# Fitting a nanobody to a GntR-type helix-turn-helix protein

Burying a greasy side chain at an interface tends to pay, while burying a polar one costs energy unless it finds a partner to replace water. Our target, an HTH gntR-type domain-containing protein, poses both problems at once: its site mixes nonpolar and charged residues across helices and loops. The structures and binding effects here are computed predictions, so they may be mistaken.

The target: MLIRTDATSDVPLFAQIAASVRADAVARRLRPGDRLPSAREVASALGINLHTVLHAYQQLRDEGLVSMHRGRGAVVTAAADRLAELQPDIADIVARARERGLSRQALAALIHHTSEPEESP

The starting nanobody, our first lead: QVQLVESGGGLVQAGGSLRLSCAASRSLSDNMLMGWYRQAPGKQRELVADITYGGSTNYADSVKGRFTIARDNAKNTAYLQMNSLKPEDTAVYYCNAKFATLPSLQLWGQGTQVTVSS

A model of the two together, with the target as the first chain:
């Protein structure tokens, strides 16, 4: 499934951009060592604020999915393969939730509660 | 935000022709493809044709020989010439632009209706 930027969505634009990169990694359309378009190129082509694209790329970097390099820009890491390896398990959980009548929204909420970051005191 | 604006849709008899245009509101990167997708009622959106900045084309099998995609980079516009139209070509046609290297990050137009009567 291709994820697209949608200015009418209530999802923040930087999150839509980050989700697109994750979707391409999960589908193995982005592989370790691949370069993303530069943040300036994306911002110019989409007609959006450069800060928005940088925010998305920074989030992906903080997640370990991309690394930032002078001259090469944002490069996909080995984490892309680890994400893609989880896809069969996620598909199985989604199918089992559907059998139990759980919505995708309910399943997403369960994932969020399970995966919330540990907070420091 | 860049907008893609489709025009040229309408009602046409089977065997007829239409020319769709898609204008981008600003210059697109030369790493971006422009293309056309279509969605008929109750069906999934499918690729019709796309074209690289350099002019390389790709067509769905169902439209090869009948449809021609072209691109004018100076005008930031893509064209879809649709000849020998059939009732099964009836759909909403969407303009699309995307980076080849990040294909899930896409721009979409609002769509233009093409209706082919028998």
């Amino acid at each position: 499934m291709l994820i697209r930027t949608d200015a009418t969505s209530d999802v923040p634009l930087f999150a839509q951009i980050a989700a697109s990169v994750r979707a391409d990694a999960v589908a193995r359309r982005l592989r370790p060592g691949d370069r993303l378009p530069s943040a300036r190129e994306v911002a110019s082509a989409l007609g959006i604020n450069l800060h928005t694209v940088l925010h998305a790329y920074q989030q992906l970097r903080d997640e370990g999915l991309v690394s930032m390099h002078r001259g090469r820009g944002a490069v996909v890491t080995a984490a892309a393969d680890r994400l893609a390896e989880l896809q069969p398990d996620i598909a199985d959980i989604v199918a089992r939730a559907r059998e139990r009548g759980l919505s995708r929204q309910a399943l997403a909420a369960l994932i969020h509660h399970t995966s919330e970051p540990e907070e420091s005191p | 935000q860049v907008q893609l604006v489709e025009s040229g849709g309408g009602l046409v008899q089977a065997g007829g022709s239409l020319r769709l245009s898609c204008a981008a509101s600003r210059s697109l990167s030369d790493n971006m493809l422009m293309g056309w997708y279509r969605q008929a009622p109750g069906k999934q959106r499918e690729l019709v044709a796309d074209i690289t900045y350099g002019g390389s084309t790709n067509y769905a099998d169902s439209v090869k020989g009948r449809f021609t995609i072209a691109r004018d980079n100076a005008k930031n516009t893509a064209y879809l010439q649709m000849n020998s139209l059939k009732p099964e070509d009836t759909a909403v046609y969407y303009c699309n632009a995307k980076f080849a290297t990040l294909p899930s990050l896409q721009l979409w137009g609002q769509g233009t209706q093409v209706t082919v009567s028998s």

Residues are numbered sequentially along each chain, without an antibody numbering scheme. Every edit is to the binder.

## The middle of CDR3

The first step tests L102H, and the variant is predicted to bind far less strongly than the current lead. The binder's Leu102 rests against the target's Val21, Asp24 and Pro37, while the histidine variant has no reliable placement. A polar ring probably suits this largely greasy spot poorly.

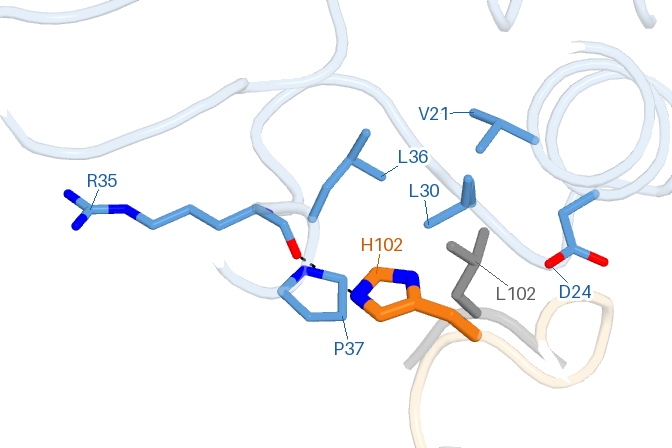
L102H near the target's Val21, Asp24 and Pro37, with the old side chain gray, the new one orange and target residues blue. In every panel, a dashed line is a polar contact in that particular model; the text goes by what most predictions agree on, which may be fewer bonds.

Following P103T, the modelled complex is much less stable. The binder's Pro103 lies against the target's Asp24 and Arg29, and threonine leaves the binding geometry uncertain. Losing the ring may cost packing or alter the loop's shape.

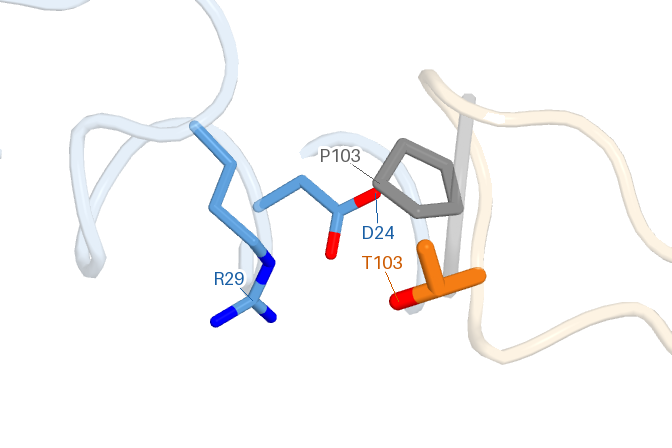
P103T beside the target's Asp24 and Arg29.

In predicted binding, L102V makes the binder superior to the current lead, and it is carried forward. Valine keeps the target's Val21 and Pro37 and trades Asp24 for Leu30, plausibly a better partner for a hydrocarbon. Nearby, the binder's Phe99 gains the target's Leu46, while its Leu105 loses both that residue and Ser20.

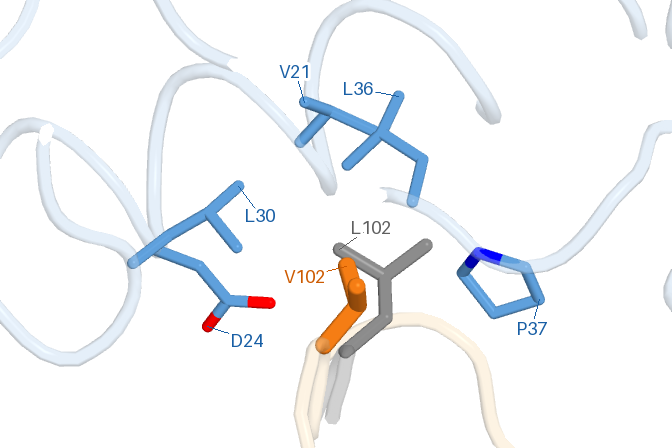
L102V among the target's Val21, Asp24, Leu30 and Pro37.

The computed verdict on S104L is sharply reduced binding. The binder's Ser104 hydrogen-bonds through its backbone to the target's Ser20 and Asp24, and through its hydroxyl to Asp24. The leucine variant cannot be placed with confidence, perhaps because it adds bulk and removes the hydroxyl.

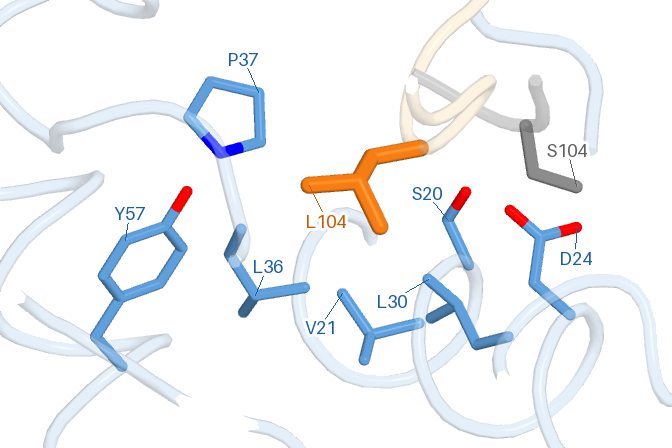
S104L near the target's Ser20, Val21 and Asp24.

Next comes T101N, which is expected to bind less strongly than the current lead. The binder's Thr101 only grazes the target's Arg29, Leu30, Arg35 and Pro37, whereas asparagine hydrogen-bonds to the backbone of Arg35. That looks like a gain, so the contacts do not explain the loss.

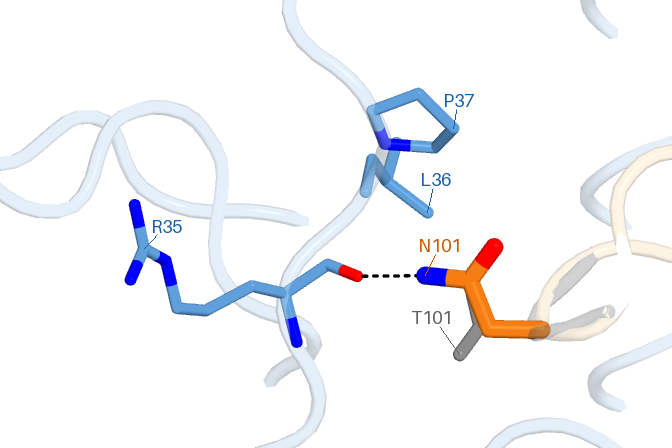
T101N beside the target's Arg35, Leu36 and Pro37.

## CDR1, CDR3 and the target's helices

Following S29Y, S104N and L107F together, the predicted complex is far less stable. In the current lead, the binder's Ser29 hydrogen-bonds to the target's Glu41, its Ser104 bonds to Ser20 and Asp24, and its Leu107 leans on Leu46. All the replacements are larger, so crowding is plausible, but no dependable structure emerges and no single edit can be blamed.

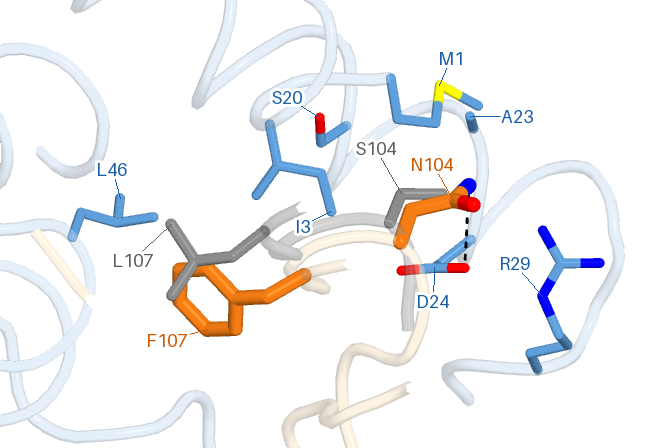
S104N and L107F, with the target's Ser20, Asp24 and Leu46.

F99Y presumably leaves the binder far inferior to the current lead at binding. The binder's Phe99 nestles among the target's Pro37, Glu41, Val42, Ala45 and Leu46. Tyrosine adds just a hydroxyl, yet the model no longer settles on a fit. This mostly nonpolar patch may offer that group neither room nor a partner.

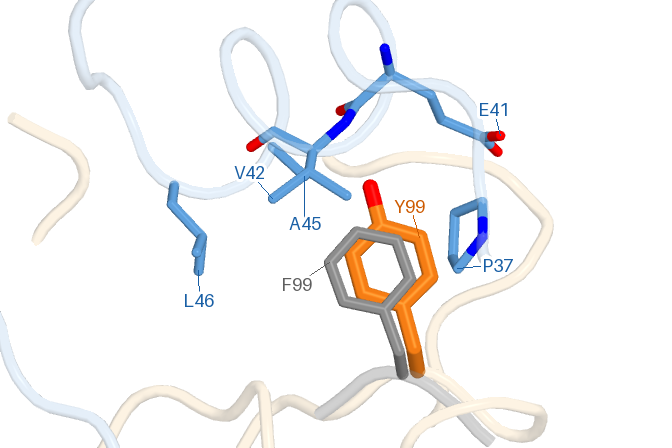
F99Y among the target's Pro37, Glu41, Val42, Ala45 and Leu46.

For R26D, V102Y and Q106L combined, the predicted verdict is greatly reduced binding. The binder's Arg26 only brushes the target's Ser44, and its Gln106 skims Leu2, Ile3 and Arg4. Its Val102 sits firmly against Val21, Leu30 and Pro37, which makes the bulky tyrosine a suspect. The variant has no trustworthy placement, though, and the charge reversal at 26 or the leucine at 106 could also matter.

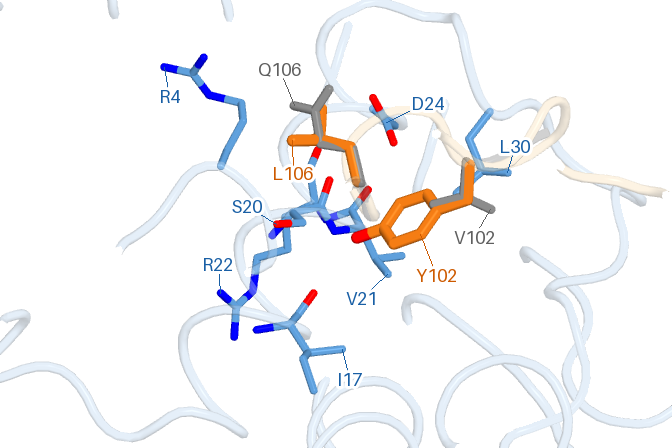
V102Y and Q106L, overlaid on the earlier design's pose, with the target's Arg4, Val21, Asp24 and Leu30.

A variant carrying T101F, V102H and P103H is predicted to bind much more weakly than the current lead. Aromatic rings replace the binder's lightly touching Thr101, its snug Val102 and its Pro103, which meets the target's Arg29. How this variant would sit is unresolved. Histidine at 102 echoes the first step, but the effects cannot be separated.

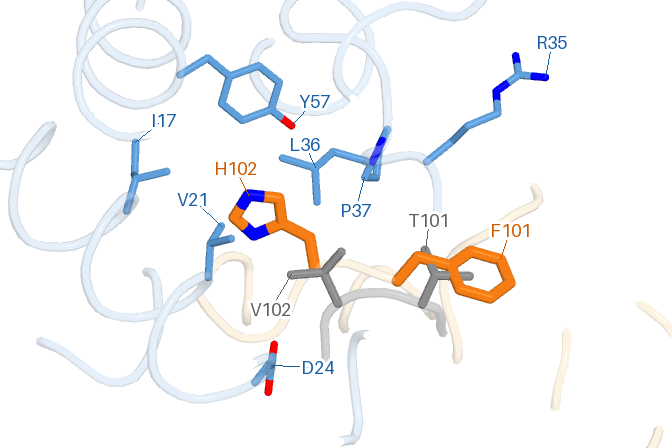
V102H and T101F, overlaid on the earlier design's pose, near the target's Val21, Arg35 and Pro37.

## CDR3's nonpolar contacts

Following L105K, the computed complex is much less stable. The binder's Leu105 touches the target's Ile17 and Val42, and the lysine variant finds no convincing fit. Neither hydrocarbon neighbour could compensate a charge for the water it would give up, a likely reason for the loss.

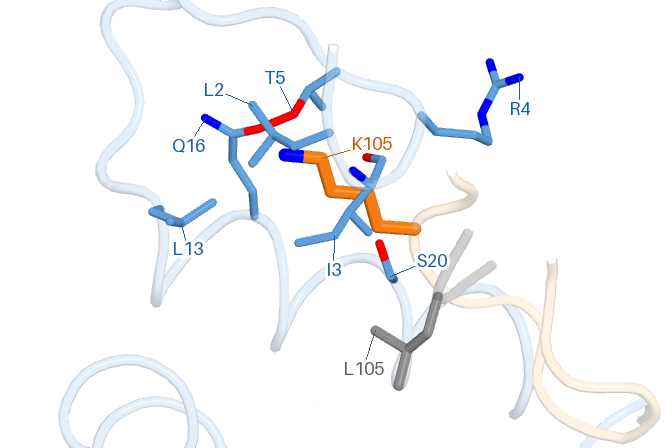
L105K, overlaid on the earlier design's pose, near the target's Arg4, Leu13, Gln16 and Ser20.

In modelled binding, P103S makes the binder far inferior to the current lead. The binder's Pro103 lies along the target's Arg29, and serine, like threonine before it, gives no reliable arrangement. Short hydroxyl side chains may offer too little nonpolar surface to the arginine's long stem.

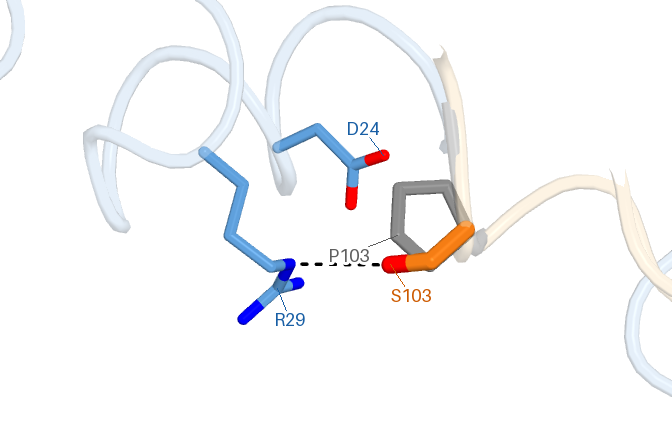
P103S next to the target's Asp24 and Arg29.

The predicted verdict on F99P is a steep drop in binding. The binder gives up the broad ring that spans the target's Pro37, Glu41, Val42, Ala45 and Leu46, and its position becomes uncertain. Proline is probably too small to cover this patch, and it also constrains the backbone.

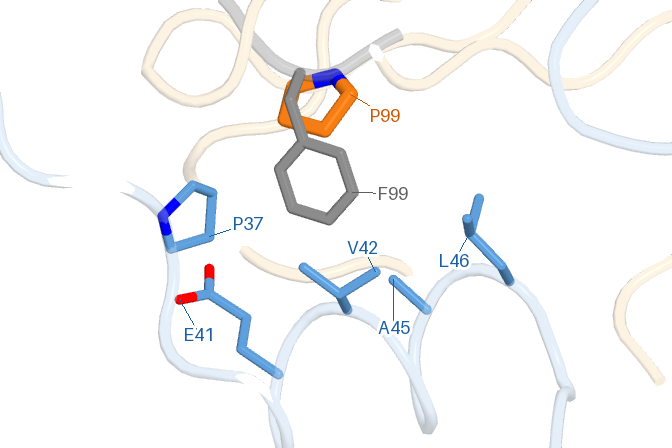
F99P, overlaid on the earlier design's pose, with the target's Pro37, Val42 and Leu46.

With S29R, L105I and L107P, the variant is expected to bind far less strongly than the current lead. These edits disturb the binder's contacts from Ser29 to the target's Glu41, from Leu105 to Ile17 and Val42, and from Leu107 to Leu46. Arginine could in principle pair with Glu41, but there is no credible structure to show it, or to say which edit hurts.

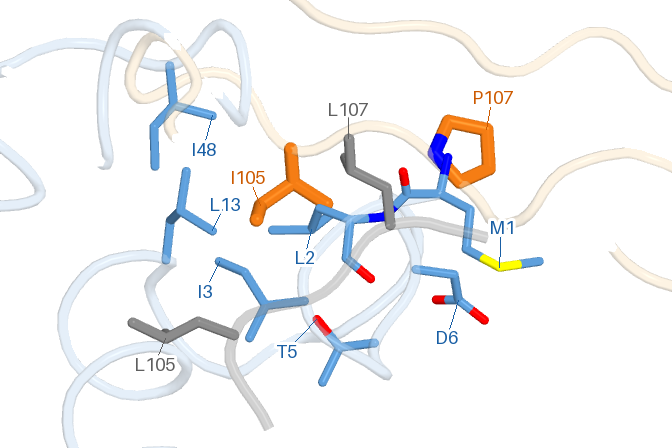
L105I and L107P, overlaid on the earlier design's pose, near the target's Leu2, Ile3 and Leu13.

Following L107I, the predicted complex is more stable, and this variant becomes the current lead. Isoleucine presses on the target's Leu46 just as leucine does. Elsewhere, the binder's Arg26 gains a hydrogen bond to the backbone of the target's Ser44, and its Phe99 loses Ala45. The different branching may subtly reseat the binder, though the contacts do not settle the cause.

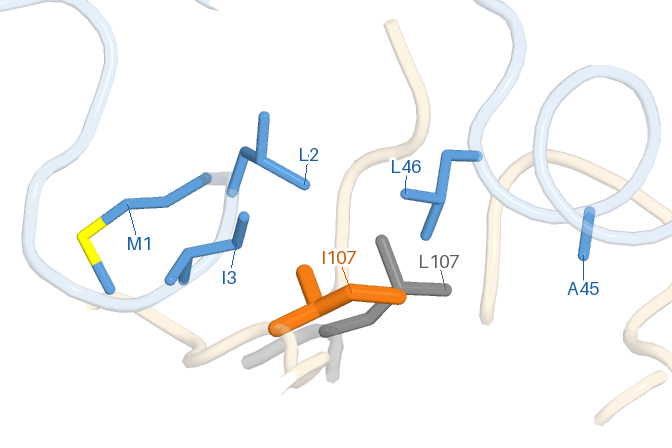
L107I with the target's Leu2, Ile3, Ala45 and Leu46.

## CDR3 from Arg35 to Ile17 on the target

Together, T101N, V102L and P103K presumably make the binder superior to the current lead at binding, and all three are kept. The binder's Asn101 hydrogen-bonds to the target's Arg35 backbone and rests on Pro37, which threonine only grazes. Its Leu102 holds Val21 and Pro37 and swaps Leu30 for Ser20. Its Lys103 keeps proline's contact with Arg29 and adds a backbone hydrogen bond to Asp24. The binder's Phe99 also regains Ala45, while its Gln1 loses a backbone bond to the target's Gly47.

Asparagine at 101 scores as a loss on its own, and leucine at 102 trails valine in the starting background. Lysine might supply the gain, or the three might cooperate, but no variant isolates it.

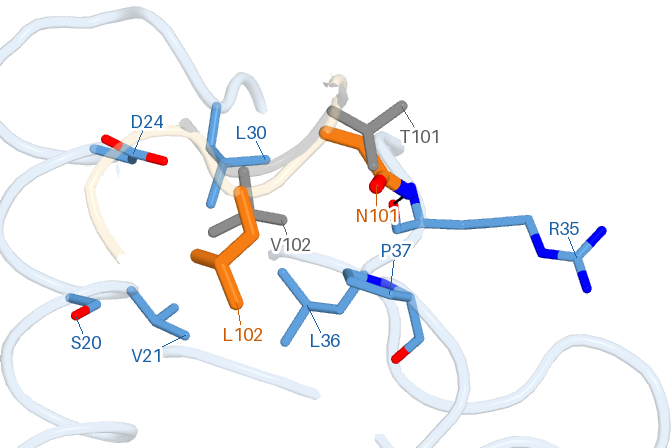
V102L and T101N with the target's Ser20, Val21, Arg35 and Pro37.

The computed verdict on L105M is greatly reduced binding. The binder's Leu105 now touches the target's Ile17 and Ser20, and methionine keeps both while reaching Leu46. However, the binder's Ser104 loses its backbone hydrogen bond to Ser20. The longer, more flexible side chain may unsettle its neighbour, although that alone hardly explains so large a drop.

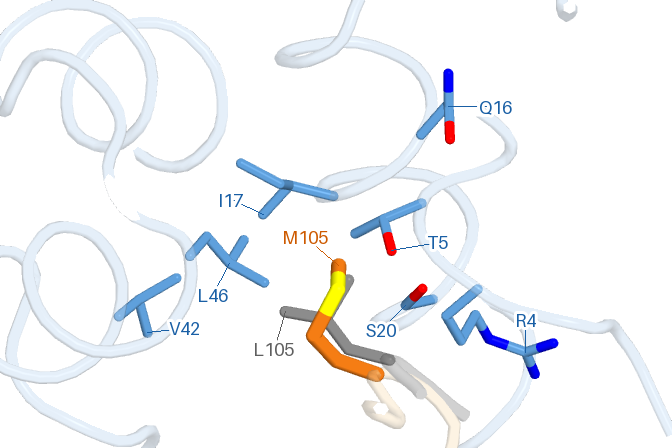
L105M among the target's Ile17, Ser20, Val42 and Leu46.

## The whole interface

The best design overall is the lead produced by T101N, V102L and P103K. It has a confidently modelled interface and is predicted to bind far better than the start. With position 102 back to leucine, its net edits are T101N, P103K and L107I.

Its sequence: QVQLVESGGGLVQAGGSLRLSCAASRSLSDNMLMGWYRQAPGKQRELVADITYGGSTNYADSVKGRFTIARDNAKNTAYLQMNSLKPEDTAVYYCNAKFANLKSLQIWGQGTQVTVSS

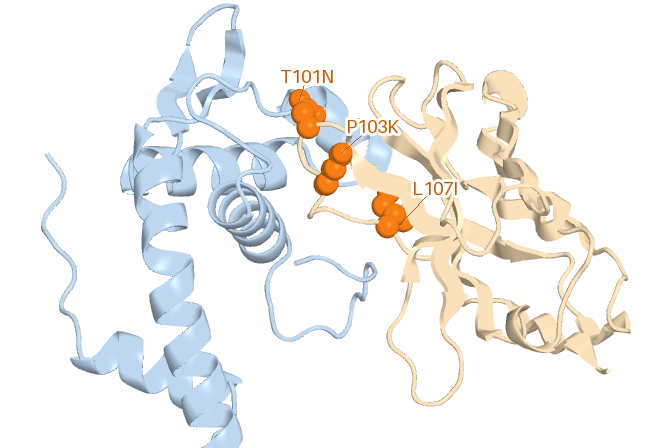
The whole final complex, with the target pale blue, the binder pale orange and the side chains that differ from the start as orange spheres.

## What this target wants

The predictions favor a CDR3 with closely fitted nonpolar side chains. That means phenylalanine at binder position 99 over the target's Pro37, Val42 and Ala45, leucine or valine at 102 against Val21 and Pro37, leucine at 105 against Ile17, and isoleucine at 107 against Leu46.

For polar contacts, they favor a small serine at 104, bonding to the target's Ser20, Asp24 and Arg29. Position 103 accommodates proline or, alongside Asn101 and Leu102, lysine, both of which can lay a hydrocarbon stretch along the target's Arg29. Asn101 is supported only in that combination. Around the edges, the best design keeps hydrogen bonds from its Ser29 to the target's Glu41, from its Arg26 to Ser44, and from the backbones of its Val2 and Gln106 to Leu46 and Leu2 respectively, though none is tested alone.

The predictions argue against tyrosine or proline at 99, histidine at 102, serine or threonine at 103, leucine at 104, and lysine or methionine at 105. Even conservative edits can be costly here, and an added contact does not guarantee better predicted binding.